Side-chain replacements in an antibody Fv modelled against a SoFic-like C-terminal domain

The target was a bacterial adenylyltransferase SoFic-like C-terminal domain-containing protein, possibly represented here by a single domain. The site was a largely helical surface combining charged and hydrophobic side chains. All structures and binding outcomes were computed, and none was measured.

Target sequence: MLEGISQTAQQTIDLIGQIRELMQHTKHRMRDECPKIYRQELLNNLFNHPYTKIEFVMEDLAVSRITATKYLDELASIGLLDKTKVGRSNFYINTPLMALFLERA

Starting Fv: VH: EVKLQQSGAELVKPGASVKLSCTASGFTFRNSSIHWVKQRPGQGLEWIGRINPVSRDAKYDPKFQGKATITVDMYSNIAYLRLTSLTSEDTAVYYCGRTGIYYPLDLWGAGTTVTVSS VL: DIELTQSPSSVPVTLGESVSISCRSSTSLFLGDGNGSLYWFLQRPGQSPQLLIYYASNRFSGVSDRFSGSGSGTDFTLRISRVEAGDFGVYYCLQRFEGLYTFGSGTKLEIK

Folding the sequences together gives this model.
């Protein structure tokens, strides 16, 4: 009983550490390859969920649809996001973050 | 077993064009950028450019603008480098490399030798 | 346009000695948190280059702790302790600030 609870707690600690490491790499990658669009709010948006979309960026950053689209398309162009169409909507998948959650679930 | 497999050596004449290929095995390059690097005999590494497979946007070092074209076939996991108007200056080994989320150029192909000779 | 100047161009070294290799950037490569847009590669004779150091000072997976990188602005150093036979080859620094990659000119490490 206590061993099962301890294993779950350790798995959660490991996941949090992996997410923090991924976020740090993503931050430095953005500051490195696309410093002109880097904002802390954009980085935070990419990690709120394992996906994002233009409307989320517009709200979180208080920018136009054109600007939000430019930001997300640039991040996709350097490989940080996977732009995927689901129905009529474009979603931008943070694929390594999604993978961390799916391995956990 | 993650690797980049490059096409074989090329012997070509001045003025011709050549197209080199780089095939990803053990991963898809959907979340990677594929880079091309030139190395002339006895000389250093020169970055040519890269392509991101989803957007298909390519970026080049200015001195390769007009010389090199990088393309990708995402379904087959193959990236290509096309070199035009070949001269003796284009005689080199051409490497492909991968930049993923974490590290730049953490995986390299074995290189393709191009020899431009009359 | 960011230039990387490596020095020396060649350095003869006896096995077991330590050596330092320099890379200087024309522009600050500072990324914050003690990191820089500066990466070190080794190309052994007849082989493809391999990544050694990322973000100026972090060792890539499987790289011996005999390799250490430092710097975070314009001046960067790779130190190799107790040089072994597998360490000979050409060392390149790389920057990728703003998405254009540039290699340094290379430093050849050779047997004295």
């Amino acid at each position: 009983m206590l061993e099962g609870i301890s294993q779950t707690a350790q798995q959660t600690i490991d996941l949090i550490g992996q997410i923090r490491e991924l976020m740090q790499h993503t931050k430095h990658r953005m500051r490195d390859e696309c410093p002109k669009i880097y904002r802390q709010e954009l980085l935070n948006n990419l990690f709120n969920h394992p996906y994002t979309k233009i409307e989320f960026v517009m709200e979180d950053l208080a920018v136009s649809r054109i600007t939000a689209t430019k930001y997300l398309d640039e991040l996709a162009s350097i490989g940080l996001l996977d732009k995927t169409k689901v129905g009529r909507s474009n979603f931008y998948i943070n694929t390594p973050l999604m993978a961390l959650f799916l391995e956990r679930a | 077993e993650v690797k980049l497999q490059q096409s074989g050596a090329e012997l070509v004449k001045p003025g011709a064009s050549v197209k080199l290929s780089c095939t990803a095995s053990g991963f898809t390059f959907r979340n990677s950028s594929i880079h091309w690097v030139k190395q002339r005999p006895g000389q250093g590494l020169e970055w040519i450019g890269r392509i991101n497979p989803v957007s298909r946007d390519a970026k080049y070092d200015p001195k390769f603008q007009g010389k090199a074209t990088i393309t990708v076939d995402m379904y087959s996991n193959i990236a290509y480098l096309r070199l035009t108007s070949l001269t003796s200056e284009d005689t080199a080994v051409y490497y492909c490399g991968r930049t993923g989320i974490y590290y730049p150029l953490d995986l390299w192909g074995a290189g393709t030798t191009v020899t431009v000779s009359s | 346009d960011i230039e990387l100047t490596q020095s020396p161009s060649s350095v003869p070294v006896t096995l077991g000695e330590s050596v330092s290799i320099s890379c200087r950037s024309s522009t600050s490569l500072f990324l914050g948190d003690g990191n820089g847009s500066l990466y070190w590669f080794l190309q052994r004779p007849g082989q493809s280059p391999q990544l050694l150091i990322y973000y100026a000072s972090n060792r890539f997976s499987g790289v011996s702790d005999r390799f250490s990188g430092s710097g975070s602005g314009t001046d960067f150093t790779l130190r190799i302790s107790r040089v072994e036979a597998g360490d000979f080859g050409v060392y390149y620094c790389l920057q990728r600030f703003e998405g254009l990659y540039t290699f340094g000119s290379g430093t050849k490490l050779e047997i004295k």

Numbering is sequential along each chain, not by an antibody scheme. H: and L: mark the binder's heavy and light chains, and unprefixed residues belong to the target. Each mutant was made from and compared with the best design so far, the incumbent. Replacements came in pairs, so individual effects could only be inferred.

The first mutant combined L:L31D and L:R96H. The leucine had contacted R31 and D32, while the arginine had touched E33, formed a salt bridge with D32 and lain near R29. The computed call was that binding rose, and the mutant became the incumbent. The pose shifted: L:D31 rested against R31, L:H96 hydrogen-bonded to D32, and H:R50 gained a salt bridge with D32. Removing a positive charge near R29 probably relieved repulsion, and aspartate may have suited the basic surroundings of R31.

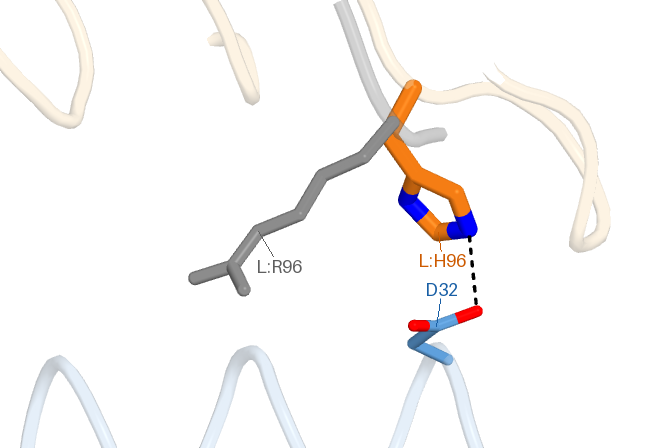
L:R96H beside D32, with the old side chain gray, the new one orange and target residues blue. Here and below, any dashes link polar atoms that lie close in one sampled model; some don't hold up in repeat predictions, and the text doesn't count them.

H:T99G and H:I101D replaced CDR-H3 residues that had rested on R29 and P96, respectively. Predicted affinity was far lower than the incumbent's. No reliable pose emerged. Glycine may have loosened the loop, and aspartate would have placed a charge against a nonpolar proline ring.

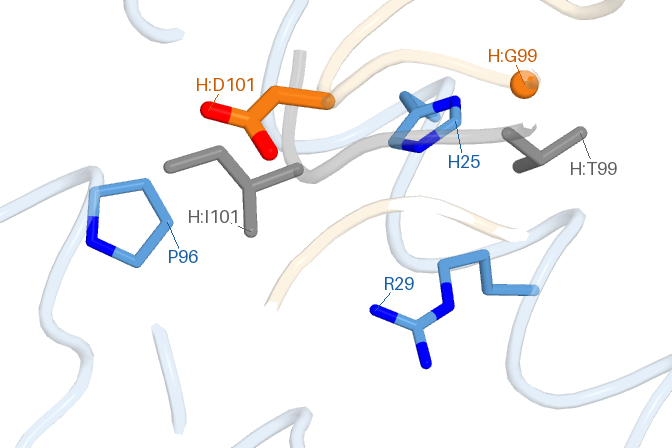
H:I101D and H:T99G with H25, R29 and P96.

L:G34D and L:G99R replaced two glycines, the first without a steady contact and the second only grazing D32. The modelled verdict was improved binding, and both were carried forward. L:D34 formed a salt bridge with K27 and hydrogen bonds to Q24 and H28. L:R99 lay against D32 and P35 and hydrogen-bonded to the D32 backbone. Both side chains apparently reached unused surface, with the aspartate complementing the lysine's charge.

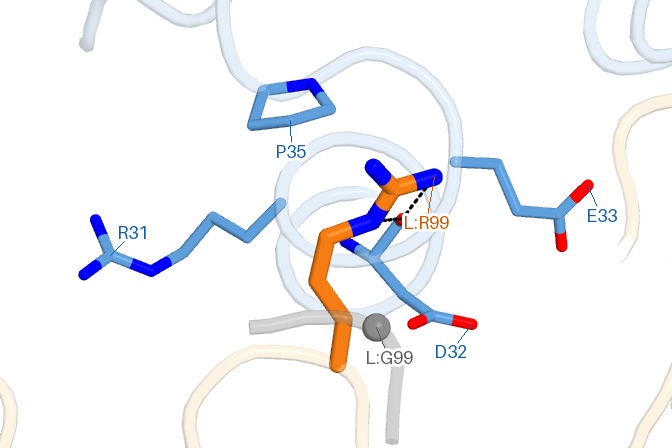
L:G99R with R31, D32, E33 and P35.

H:R30L and H:P104A replaced an arginine paired with D82 and a proline lying against H25. In summary, the prediction was a large setback. Neither new residue held a steady contact, and H:N31 lost its contacts with R29 and G79. Loss of the salt bridge, or of the proline's packing and rigidity, could have been responsible.

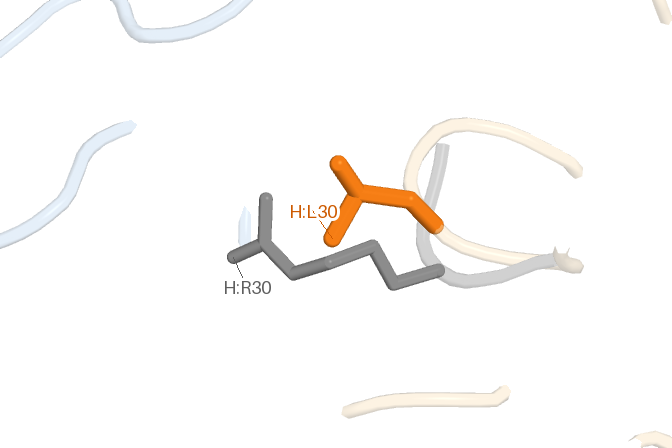
H:R30L, with no target residue near enough to be drawn.

H:T99G was next paired with H:Y102F, at positions that had contacted R29 and P96, respectively. The change seemed to hurt predicted binding severely. The model could not place the Fv with confidence. Both mutants containing H:T99G behaved this way, which suggested that the threonine supported the loop, although a role for the tyrosine hydroxyl was not excluded.

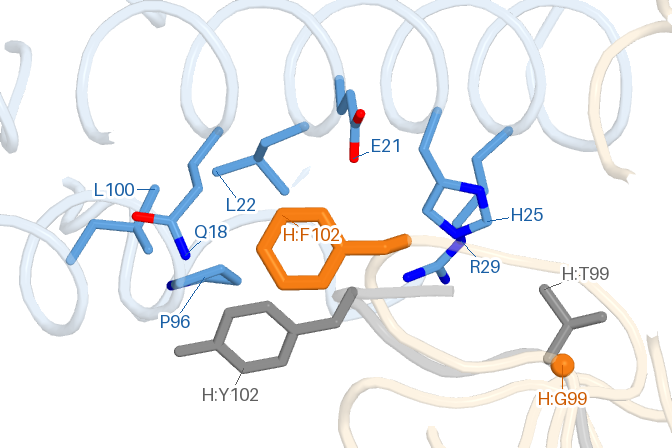
H:Y102F and H:T99G with L22, H25, R29 and P96.

H:R50K and H:I101W replaced the arginine bonded to D32 and the isoleucine touching P96. The computed call was essentially flat binding, and the incumbent stood. H:K50 formed salt bridges with D32 and E33, and H:W101 covered T95 and P96, but H:T99 lost contact with R29. Lysine preserved the positive charge, and gains and losses elsewhere may have cancelled.

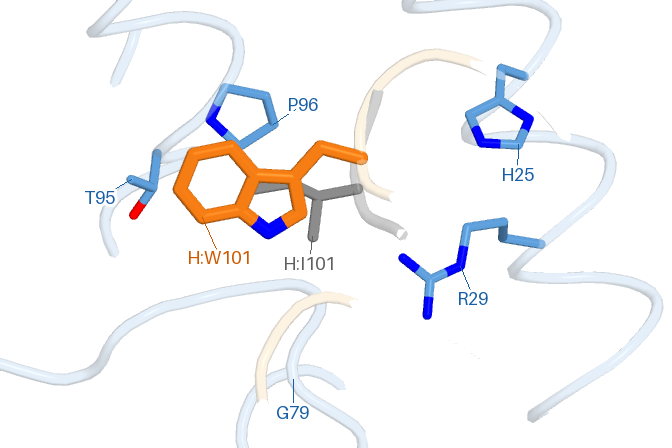
H:I101W with H25, R29, T95 and P96.

H:Y103S and L:R99Y replaced a tyrosine that only brushed H25 and the arginine contacting D32 and P35. Modelled affinity appeared lower than the incumbent's. The new residues merely skimmed H25 and D32, respectively, and H:Y102 and H:P104 lost their contacts with P96 and H25. A rigid ring may have fitted poorly beside P35, or the smaller serine may have left CDR-H3 less supported.

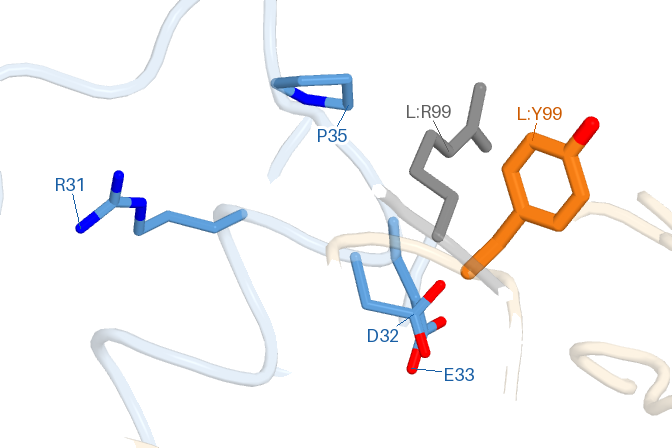
L:R99Y with R31, D32, E33 and P35.

H:N31D and L:S37K replaced an asparagine that touched G79 and bonded through its backbone to R29, and a serine hydrogen-bonded to H28. The predicted verdict was greatly reduced binding. No dependable pose was obtained. Each replacement may have met a like charge, the aspartate near D82 and the lysine near the basic patch around K27.

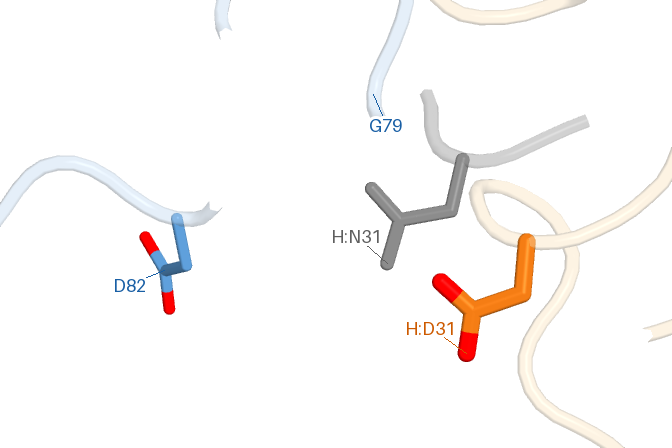
H:N31D with G79 and D82.

H:V54Y and L:Y54P replaced a valine resting on S77 and a framework tyrosine hydrogen-bonded to E21. Overall, the model indicated a major setback. H:Y54 spread over S77, I78 and G79, but L:P54 made no steady contact, and the bond from H:S33 to E33 disappeared. Proline may have distorted the framework beside CDR-L2, so the larger heavy-chain residue could not be judged separately.

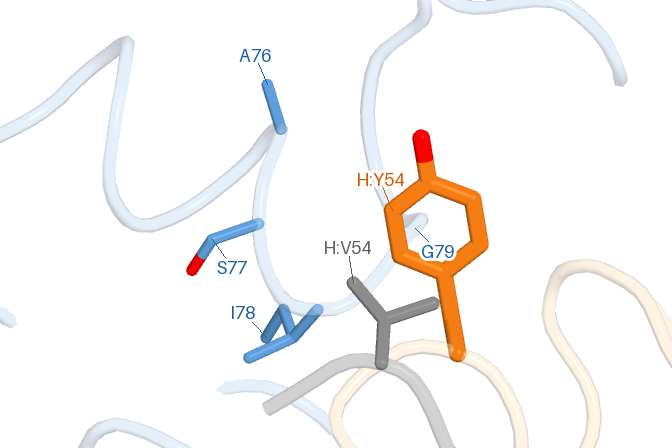
H:V54Y with A76, S77, I78 and G79.

H:I101F and L:G36S replaced the isoleucine on P96 and a glycine in marginal contact with H28. The change seemed to weaken computed binding sharply. H:F101 touched T95 and P96, whereas L:S36 had no stable partner. These contacts did not explain the decline. Because tryptophan had been accommodated at H:101, bulk alone was an unlikely cause, and CDR-L1 may have needed the glycine's backbone freedom.

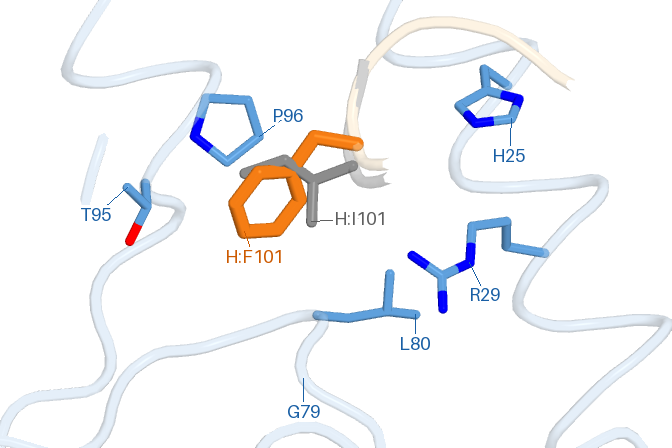
H:I101F with L80, T95 and P96.

H:V54L and H:I101L exchanged the aliphatic residues lying against S77 and P96, respectively. The computed call was stronger binding, and this mutant became the incumbent. H:L54 kept the S77 contact, and H:L101 reached L80 as well as P96. H:S33 gained a hydrogen bond to R29, while L:S37 lost its bond to H28. Leucine's shape plausibly fitted the hydrophobic patch better, although either replacement could have contributed.

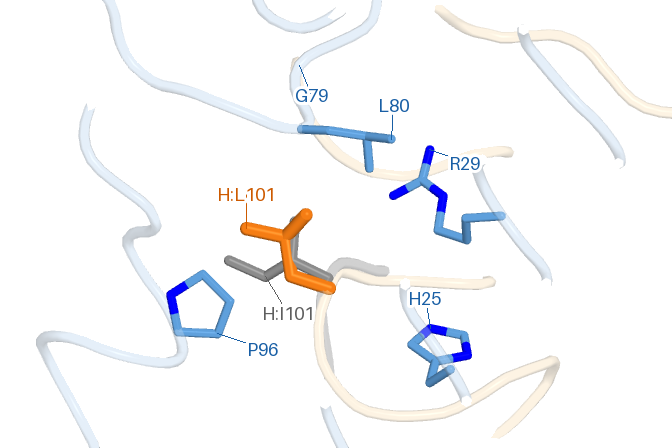
H:I101L with G79, L80 and P96.

H:S33V and L:R99M replaced a serine hydrogen-bonded to R29 and E33, and the arginine that touched P35 and bonded to the D32 backbone. Predicted affinity appeared about the same, and the incumbent was retained. H:V33 made only glancing contacts, L:M99 stayed on P35, and L:S37 regained its bond to H28. The lost hydrogen bonds were apparently dispensable or offset, and a long, flexible side chain may have mattered more than charge at L:99.

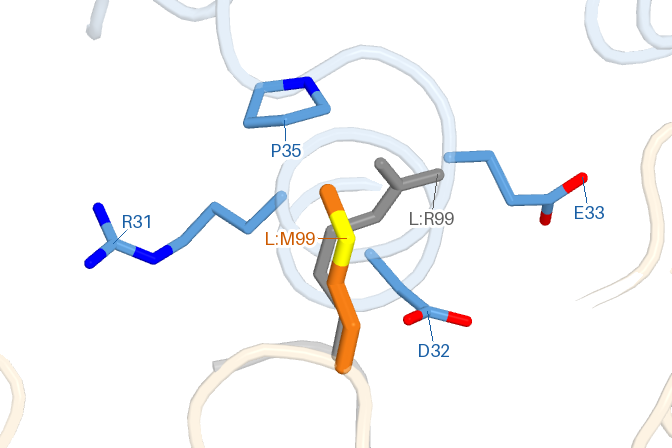
L:R99M with R31, D32, E33 and P35.

H:R50Y and L:Y55S replaced the arginine paired with D32 and a tyrosine that lay across Q24, H25 and H28 and hydrogen-bonded to H25. The modelled verdict was much weaker binding. H:Y50 hydrogen-bonded to D32 and touched E33, but L:S55 scarcely reached Q24 and H28. The loss of a charge pair and of broad aromatic packing probably outweighed the new contacts.

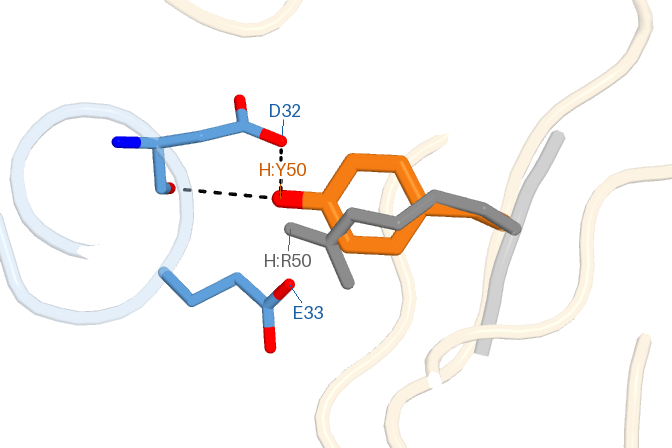
H:R50Y with D32 and E33.

H:G100R and L:Y55K replaced a glycine whose backbone bonded to H25 and R29, and the same tyrosine on Q24, H25 and H28. In summary, a severe setback was predicted. The complex had no reliable pose. Arginine may have crowded a close backbone approach and repelled R29, while lysine lacked the ring that had covered the helix.

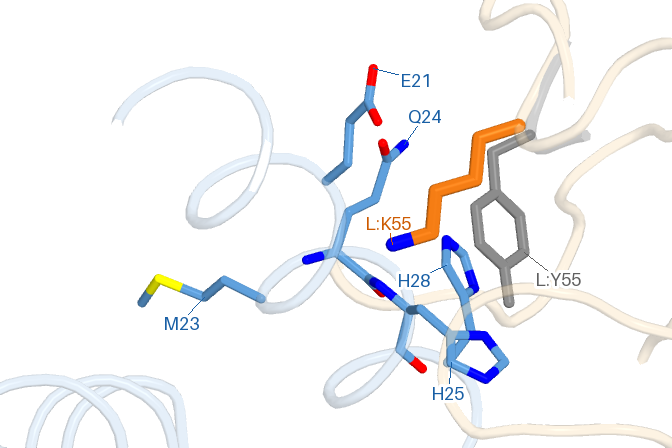
L:Y55K with E21, Q24, H25 and H28.

H:N31G and H:Y103G replaced the asparagine contacting R29 and G79 and the tyrosine at the edge of H25. The change seemed to hurt modelled binding greatly. H:G31 kept the backbone bond to R29 but lost G79, and H:G103 still only brushed H25. H:S33 and H:G100 lost their bonds to R29, and H:L54 left S77. The glycines may have loosened the heavy-chain loops around R29.

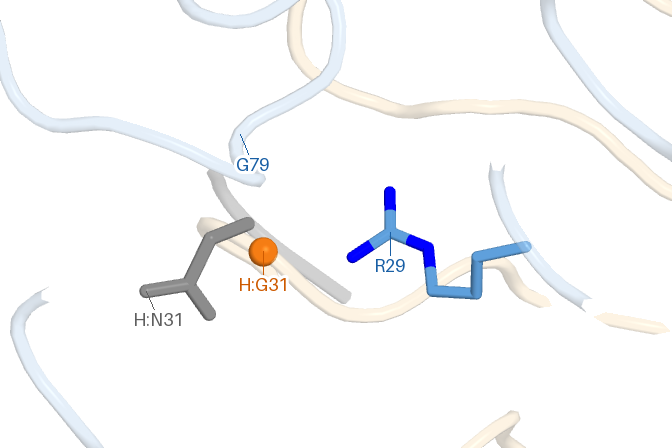
H:N31G with R29 and G79.

The best design overall carried L:L31D, L:R96H, L:G34D, L:G99R, H:V54L and H:I101L. It had a confidently modelled interface and was predicted to bind far better than the starting Fv.

Final Fv: VH: EVKLQQSGAELVKPGASVKLSCTASGFTFRNSSIHWVKQRPGQGLEWIGRINPLSRDAKYDPKFQGKATITVDMYSNIAYLRLTSLTSEDTAVYYCGRTGLYYPLDLWGAGTTVTVSS VL: DIELTQSPSSVPVTLGESVSISCRSSTSLFDGDDNGSLYWFLQRPGQSPQLLIYYASNRFSGVSDRFSGSGSGTDFTLRISRVEAGDFGVYYCLQHFERLYTFGSGTKLEIK

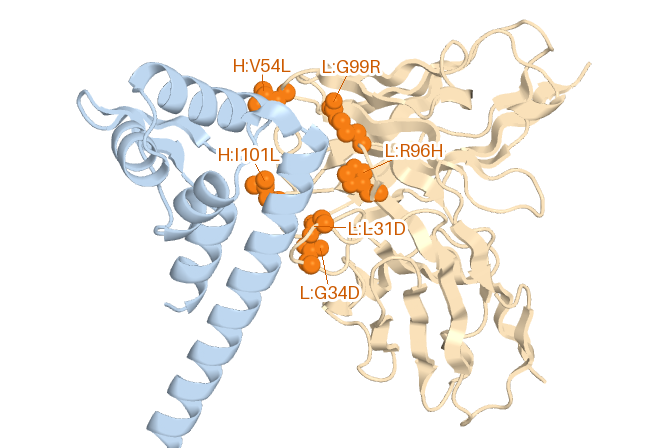
The final complex, with the target pale blue, the binder pale orange and side chains that differ from the start shown as orange spheres.

Taken together, the predictions favored matching the target's local charges. K27 was met by aspartates at L:31, L:33 and L:34, and D82 by H:R30. D32 was met by a positive residue at H:50, arginine or lysine, and by hydrogen bonds from L:H96 and L:Y101. R29 accepted packing from H:T99 and bonded to the backbones of H:N31 and H:G100. For the remaining surface, the predictions favored tyrosine at L:55 across Q24, H25 and H28, proline at H:104 against H25, leucine at H:101 on L80 and P96, leucine at H:54 on S77, and a long, flexible side chain at L:99 against P35.

With the caveat that no replacement was tested alone, the predictions argued against positive charge near R29 or K27, acidic residues at H:31 or H:101, proline at L:54, and loss of the rings at L:55 or H:103. They also favored keeping the glycines at H:100 and L:36 while adding none to the heavy-chain loops.